Engineer: The target is an orphan protein with this sequence: MELNELSIKLASFETEGANFESFLIANPGEQDVLQVIVDENDELPIFVTQTQEQLLCISYLFDEDEVKPELRNELNETLLRLNVPIPLSAFAKIDNKYAIFGALSVNSSLDDITHELVTLADNAIDALEAVTMYLND

The starting binder is a nanobody, numbered sequentially along its chain: QVQLVESGGGLVQAEGSLRLSCLVSGDSSGFLFMGWYRQAPGKQREFVARIARSGATDYADSVRGRFTISKDNSKKTLYLQMGSLQPEDTAVYYCRLQMRKVYWGQGTQVTVSS

Folding the sequences together gives this model.
């Protein structure tokens, strides 16, 4: 499913407890990115990009310099241990940012994609709440 | 449970300054983000500034360098220091707090005359 097609389908999609707002970010000569906001979670947008093999959904959580330096190793260990029990999402570092992400087959249905987006949005909020002790005050 | 009350709005001449305040009542110890949004007549509400729990800040391009967001955790108050105000800054300014749920204030009017 192309990102512009996904954007159109998300705008008319109705599901229990979830609303989507999306904006296509076209990049000449680079991959397009679809920015998705689930419900009122404007501060934790999801960026959707597509490769030949996957649809990648990424939510950025915080910058590396927002982490208490003395607790960074403990944070990283905690996030690695959470990657299995957290459903449909995993933690990563992308450049200098901590992120939570999910990956889907390019053949995924709209139902699979919307379930991933809702789950990732919830997991991003849960992640921020769970790691508060590691972040600067 | 959480309530936000904005204050500090009013009428100011172009190039003037204002400081908006947002008092948070209730249990906000678990907040993730606080921010300011604004809505001019006939326009959609737009992002102005945000501060994360960590103190990290971000601004809309239209206000960067002129506005400063800050927080005082002991007073449970979010601030927006607005400098070099222009008529285009005229709007109702809203305080927003993100926890698991999102909370909005009722807004405070800022009017910048030429």
């Amino acid at each position: 499913m192309e990102l512009n097609e996904l954007s159109i389908k998300l705008a008319s999609f109705e599901t229990e407890g979830a609303n989507f707002e999306s904006f296509l970010i076209a990049n000449p000569g680079e991959q397009d990115v679809l920015q998705v906001i689930v419900d009122e979670n404007d501060e934790l947008p999801i960026f959707v990009t597509q490769t030949q093999e996957q649809l990648l959904c990424i939510s950025y959580l915080f910058d590396e310099d927002e982490v208490k330096p003395e607790l960074r190793n403990e944070l990283n260990e905690t996030l690695l241990r959470l990657n299995v029990p957290i459903p449909l999402s995993a933690f990563a570092k992308i450049d200098n940012k901590y992120a939570i992400f999910g990956a889907l087959s390019v053949n995924s249905s709209l139902d699979d994609i919307t379930h991933e987006l809702v789950t990732l949005a919830d997991n991003a909020i849960d992640a921020l709440e769970a790691v508060t002790m590691y972040l600067n005050d | 449970q959480v309530q936000l009350v904005e204050s500090g709005g009013g009428l100011v001449q172009a190039e003037g300054s204002l400081r908006l305040s947002c008092l948070v009542s209730g249990d906000s110890s678990g907040f993730l983000f606080m921010g300011w949004y604004r809505q001019a007549p006939g326009k959609q509400r737009e992002f102005v500034a945000r501060i994360a729990r960590s103190g990290a800040t971000d601004y809309a391009d239209s206000v960067r360098g002129r506005f400063t967001i800050s927080k005082d955790n002991s007073k449970k108050t979010l601030y927006l220091q607005m400098g070099s105000l222009q008529p285009e800054d005229t709007a109702v300014y809203y305080c927003r707090l993100q926890m698991r749920k999102v909370y909005w204030g009722q807004g405070t009017q800022v009017t910048v005359s030429s």

All structures and binding outcomes here are predictions from modeled complexes, not measurements.

What happens with F33Y in the binder's CDR1, plus A52R and A56V in CDR2?

Analyst: This variant ranks far worse than its parent, the starting design. In the parent, F33 rests against target E43, L44 and L128, while A56 meets target E66 and A52 only grazes it. The changes add a hydroxyl, a positive charge and bulk. The variant has no reliable placement on the target, so its contacts cannot explain the loss.

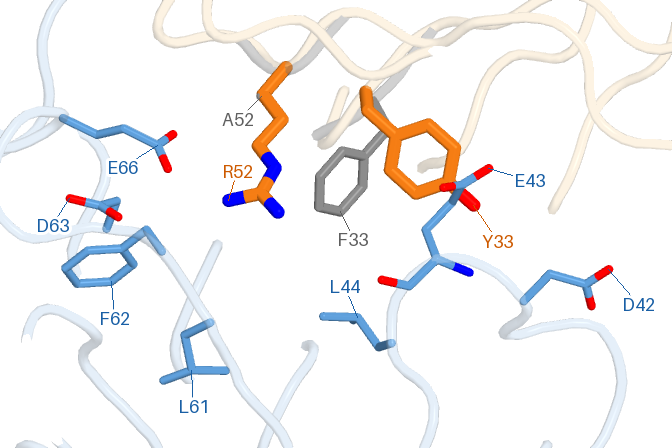
F33Y and A52R are overlaid on the parent's pose near target E43, L44, D63 and E66, with old side chains gray, new ones orange and target residues blue. The close-ups each come from a single predicted structure, whose polar contacts are dashed; the description keeps to bonds found in a majority of the models.

Engineer: What about L32Y, F33G and V102L?

Analyst: They are predicted to impair binding severely. Binder L32 and F33 both lean on L128 in a target helix, and V102 in CDR3 touches target E40. Glycine removes the ring at 33, which plausibly costs hydrophobic contact, though the new arrangement is uncertain.

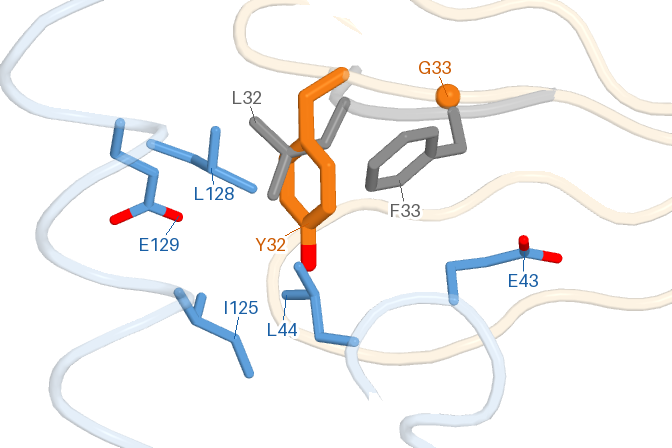
L32Y and F33G appear on the parent's pose beside target E43, L44 and L128.

Engineer: How do L32V, F33L and S54L fare?

Analyst: That variant underperforms badly in silico. Both CDR1 side chains stay hydrophobic but shrink, and leucine at 54 lacks the hydroxyl that hydrogen-bonds to target E66. Either loss could matter, and there is no dependable complex to separate them.

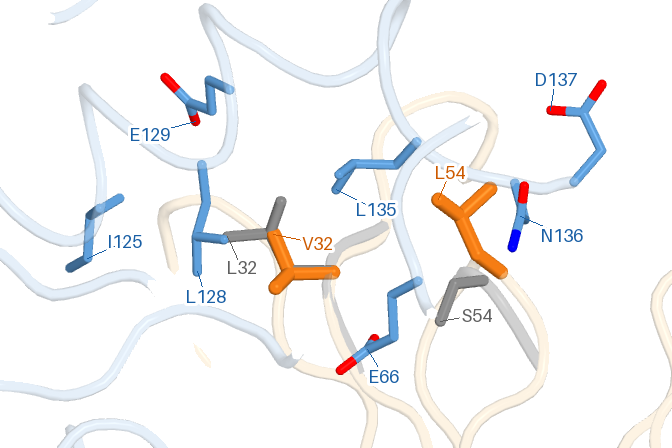
L32V and S54L are set on the parent's pose near target E66, L128 and N136.

Engineer: And L32M, F33N and R100N?

Analyst: This is expected to be a much weaker binder. The parent's R100, in CDR3, lies against target I125 and forms salt bridges with D126 and E129. Short, neutral asparagine can replace neither that charge nor the aromatic surface at 33. Where the new side chains settle is unclear.

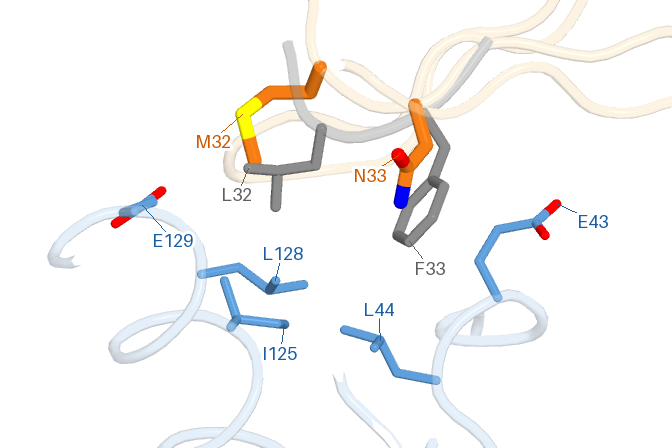
F33N and L32M are superimposed on the parent's pose by target E43, L44 and L128.

Engineer: What if F33N comes with L32G and R96H?

Analyst: The variant ranks worse than the parent. Binder R96, in CDR3, holds a target loop through a hydrogen bond to the E40 backbone and a salt bridge with E43. Histidine is shorter and mostly neutral, so it probably gives up that grip just as CDR1 loses hydrophobic surface. No trustworthy pose confirms this.

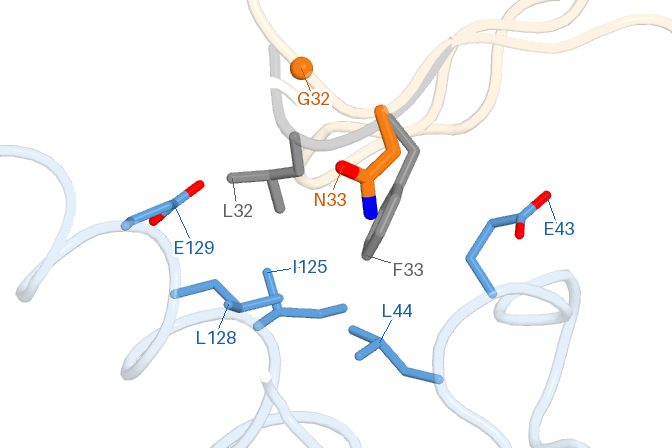
F33N and L32G are drawn on the parent's pose with target L44, L128 and E129.

Engineer: What comes of F33Y, R53E and R96Y?

Analyst: Together they are predicted to diminish binding sharply. Tyrosine at 96 cannot keep the salt bridge to target E43, and binder R53, which touches target T132, reverses its charge. The new contacts are unresolved, but trading away two arginines likely suits this acidic surface poorly.

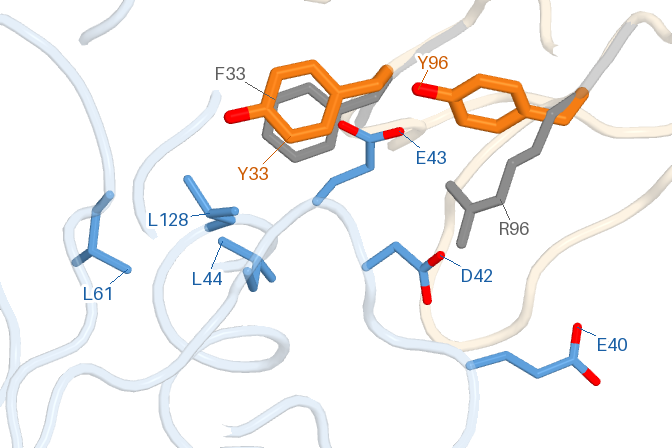
F33Y and R96Y are overlaid on the parent's pose near target E40, D42 and E43.

Engineer: How about S28I, F31M and S54T?

Analyst: That combination ranks far worse. Binder S28 and F31, in CDR1, have no consistent contact with the target, and threonine retains the hydroxyl that S54 offers target E66. The parent's contacts do not explain the result, and the variant cannot be placed with confidence.

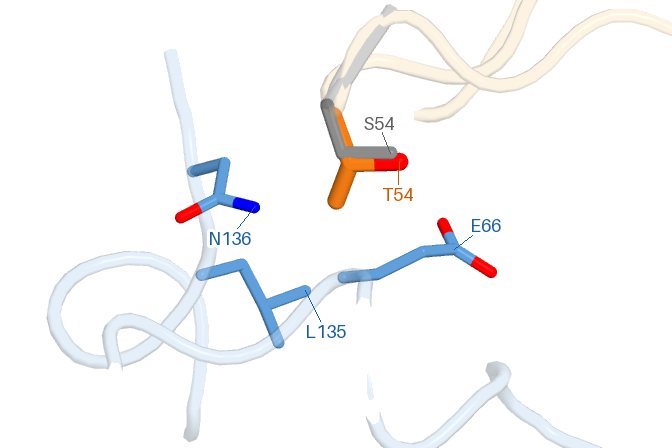
S54T appears on the parent's pose among target E66, L135 and N136.

Engineer: What do A52D, S54N and R96P do?

Analyst: They are predicted to impair binding greatly. Aspartate at 52 would bring a negative charge near target E66, asparagine alters the hydrogen-bonding group at 54, and proline removes the arginine that holds target E40 and E43. Repulsion and lost bonds are plausible causes, although no clear binding mode emerges.

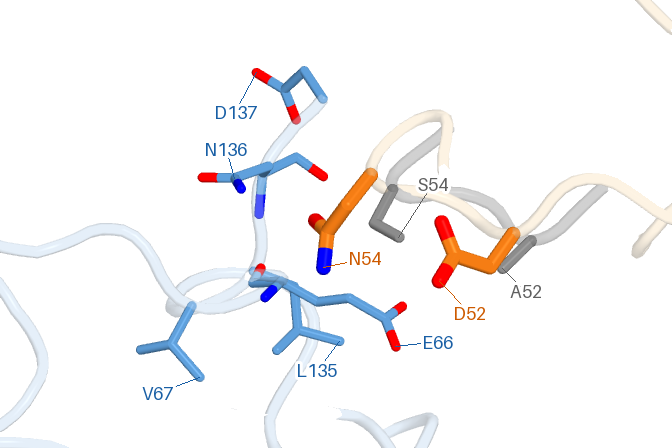
S54N and A52D are placed on the parent's pose near target E66, L135 and N136.

Engineer: And the variant with L32Y, S54A and R100W?

Analyst: It underperforms the parent in silico by a wide margin. Alanine cannot donate serine's hydrogen bond to target E66, tryptophan cannot form salt bridges with target D126 and E129, and tyrosine adds bulk beside target L128. The pose is uncertain, but extra aromatic surface apparently fails to compensate.

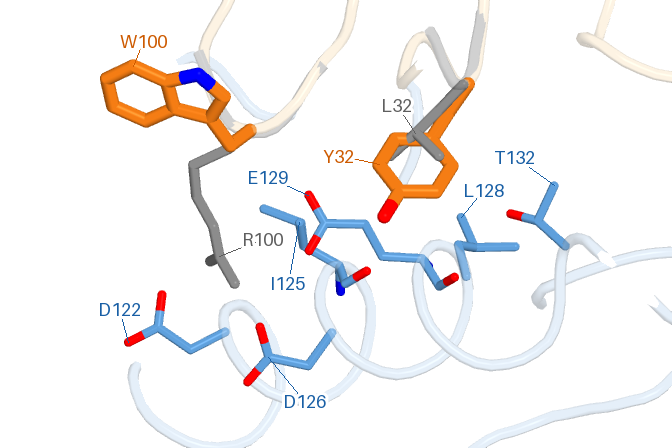
R100W and L32Y are shown on the parent's pose against target I125, D126, L128 and E129.

Engineer: Where do F33M, A52F and R53Y land?

Analyst: The result is expected to be a far weaker binder. Flexible methionine replaces the ring lying on target L44 and L128, while CDR2 gains rings near target E66 and T132 and loses a positive charge. Poorer shape or charge matching could be responsible, but there is no settled complex to check.

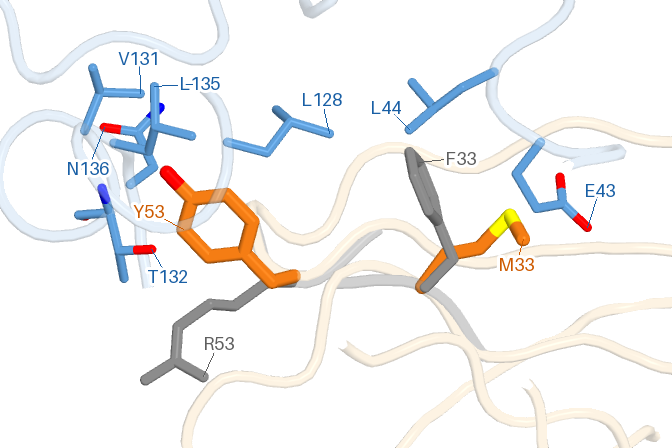
F33M and R53Y are mapped onto the parent's pose near target L44, L128 and T132.

Engineer: What is the effect of S54L, A56S and Q98E?

Analyst: These changes are predicted to diminish binding steeply. Binder Q98, in CDR3, only brushes target E40, N41, E43 and I125, and a glutamate there may be repelled by the acids. Both side chains contacting target E66 also change, with 54 losing its hydroxyl. The variant's own contacts remain undetermined.

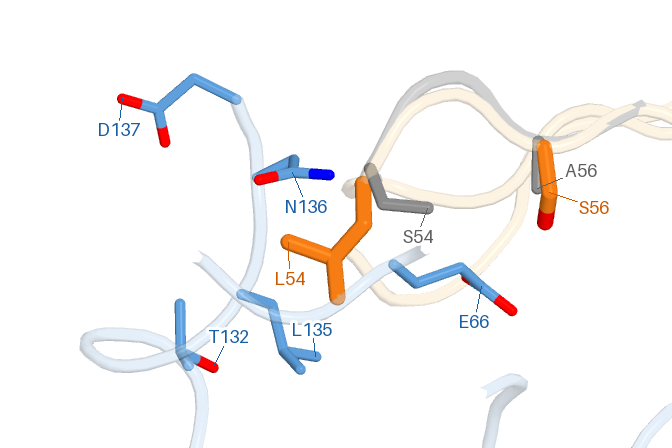
S54L and A56S are overlaid on the parent's pose beside target E66, L135 and N136.

Engineer: How do S54N, A56R and V102M compare?

Analyst: They rank far worse than the parent. All three enlarge side chains already touching the target, 54 and 56 at its E66 and 102 at its E40. Arginine near a glutamate looks attractive, but crowding may outweigh the charge. Without a credible pose, that stays a guess.

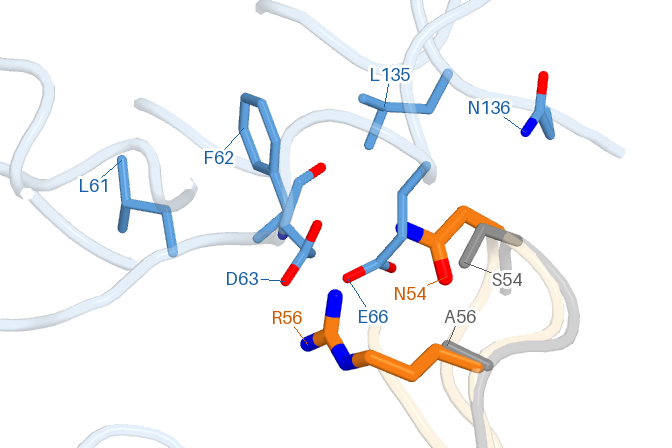
S54N and A56R are drawn on the parent's pose near target D63, E66 and N136.

Engineer: What about F33Y, A52R and Q98R?

Analyst: This variant is predicted to boost binding greatly, and it becomes the parent. Y33 keeps the old ring's contacts with target E43, L44 and L128. Where alanine hardly reached, R52 forms salt bridges with target D63 and E66. R98 turns glancing contact into hydrogen bonds with target N41 and the E40 backbone, plus a salt bridge with E43. Nearby, binder Y37 and R50 switch their polar bonds from target E43 to D42, and binder R96 gains a bridge to D42.

Long, positive side chains seem to reach acids that the old residues left unused. The first variant also has F33Y and A52R, which points toward R98, but the two differ at 56 as well, so no change is isolated.

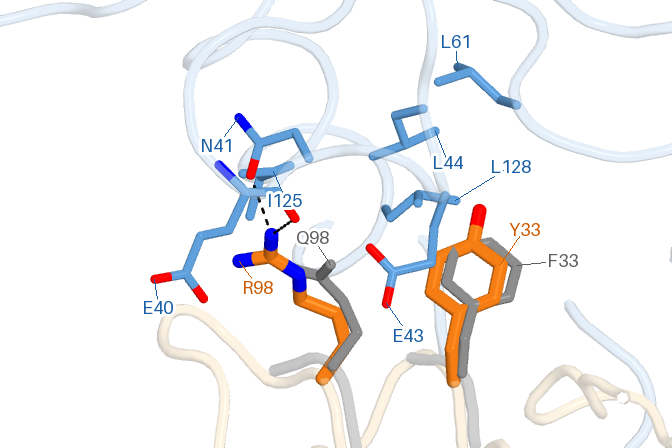
F33Y and Q98R are shown with target E40, N41, E43, L44 and L128.

Engineer: On that parent, what do R50K, S54N and R100V do?

Analyst: The variant underperforms heavily in silico. Binder R50, in CDR2, pairs with target D42, and lysine keeps the charge with less reach and fewer hydrogen-bond donors. Valine at 100 forfeits the bridge to target D126, and asparagine may disturb the bond to target E66. No convincing complex shows which matters most.

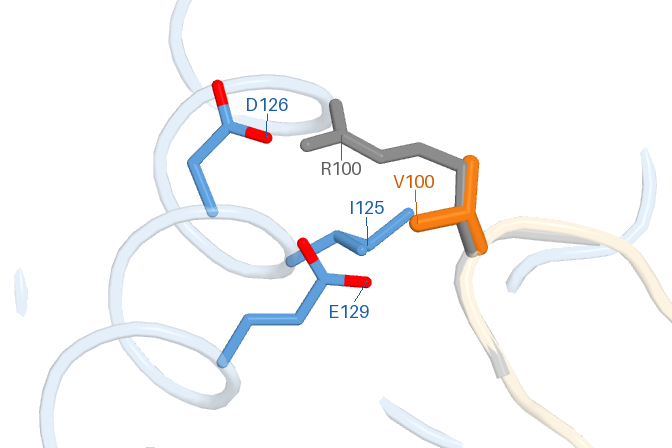
R100V is set on the parent's pose beside target I125, D126 and E129.

Engineer: And L32Y, R96S and R100F?

Analyst: This is expected to be a much weaker binder than the parent. There, R96 bridges target D42 and E43, R100 bridges target D126, and L32 nestles against target L128 and E129. The new geometry is unreliable, but losing charge pairs at both loop and helix is a likely cause, and the larger ring at 32 may contribute.

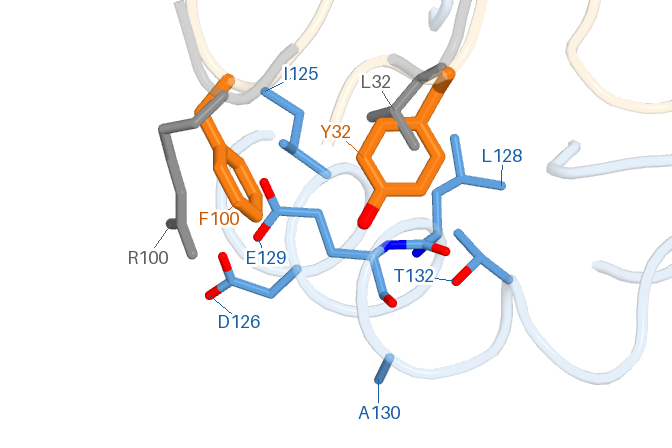
L32Y and R100F appear on the parent's pose near target D126, L128 and E129.

Engineer: How do S54T, A56V and D58E fare?

Analyst: They are predicted to improve binding, and all three are kept. T54 preserves the hydrogen bond to target E66 and now rests against target L135 instead of N136. V56 still touches target E66, while binder position 58 has no lasting contact before or after. Slightly larger side chains may fit more snugly, though none earns the credit alone. S54T and A56V each appear in an earlier losing variant, so a failed combination need not condemn its members.

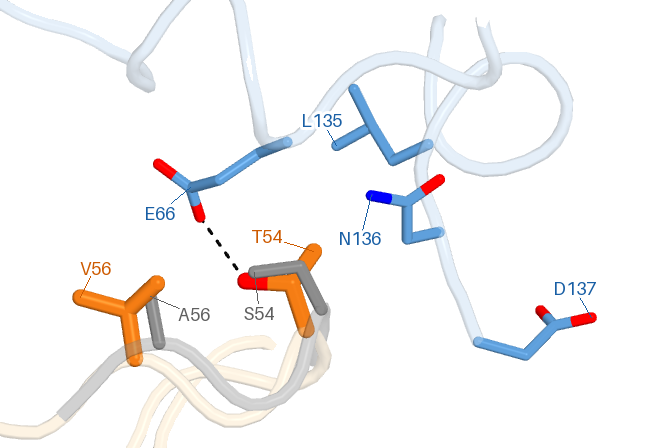
S54T and A56V are shown with target E66, L135, N136 and D137.

Engineer: Which design ranks best overall?

Analyst: The one carrying F33Y, A52R, S54T, A56V, D58E and Q98R. It far outperforms the start in silico, and its interface is modeled with confidence.

Its sequence is: QVQLVESGGGLVQAEGSLRLSCLVSGDSSGFLYMGWYRQAPGKQREFVARIRRTGVTEYADSVRGRFTISKDNSKKTLYLQMGSLQPEDTAVYYCRLRMRKVYWGQGTQVTVSS

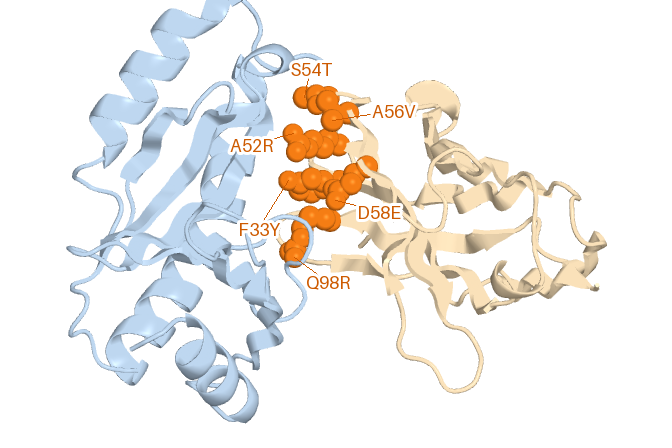
The whole final complex shows the target in pale blue and the binder in pale orange, with side chains that differ from the start as orange spheres.

Engineer: What does this target want from a binder?

Analyst: The predictions favor arginines facing its acidic patches. At the target's E40 to E43 loop, binder R50, R96 and R98 supply salt bridges, helped by a hydrogen bond from framework Y37 to target D42. Binder R52 pairs with target E66, and binder R100 with D122 and D126 on the target helix.

They also favor leucine at binder position 32 and an aromatic ring at 33, together covering target L44 and L128. Beside target E66, they favor a small hydroxyl-bearing residue at binder 54 and a compact hydrophobic one at 56.

They disfavor combinations that replace the binder's interface arginines, put acids at 52, 53 or 98, remove the ring at 33 or drop the hydroxyl at 54. Because the changes come in groups, each preference at a single position remains an inference.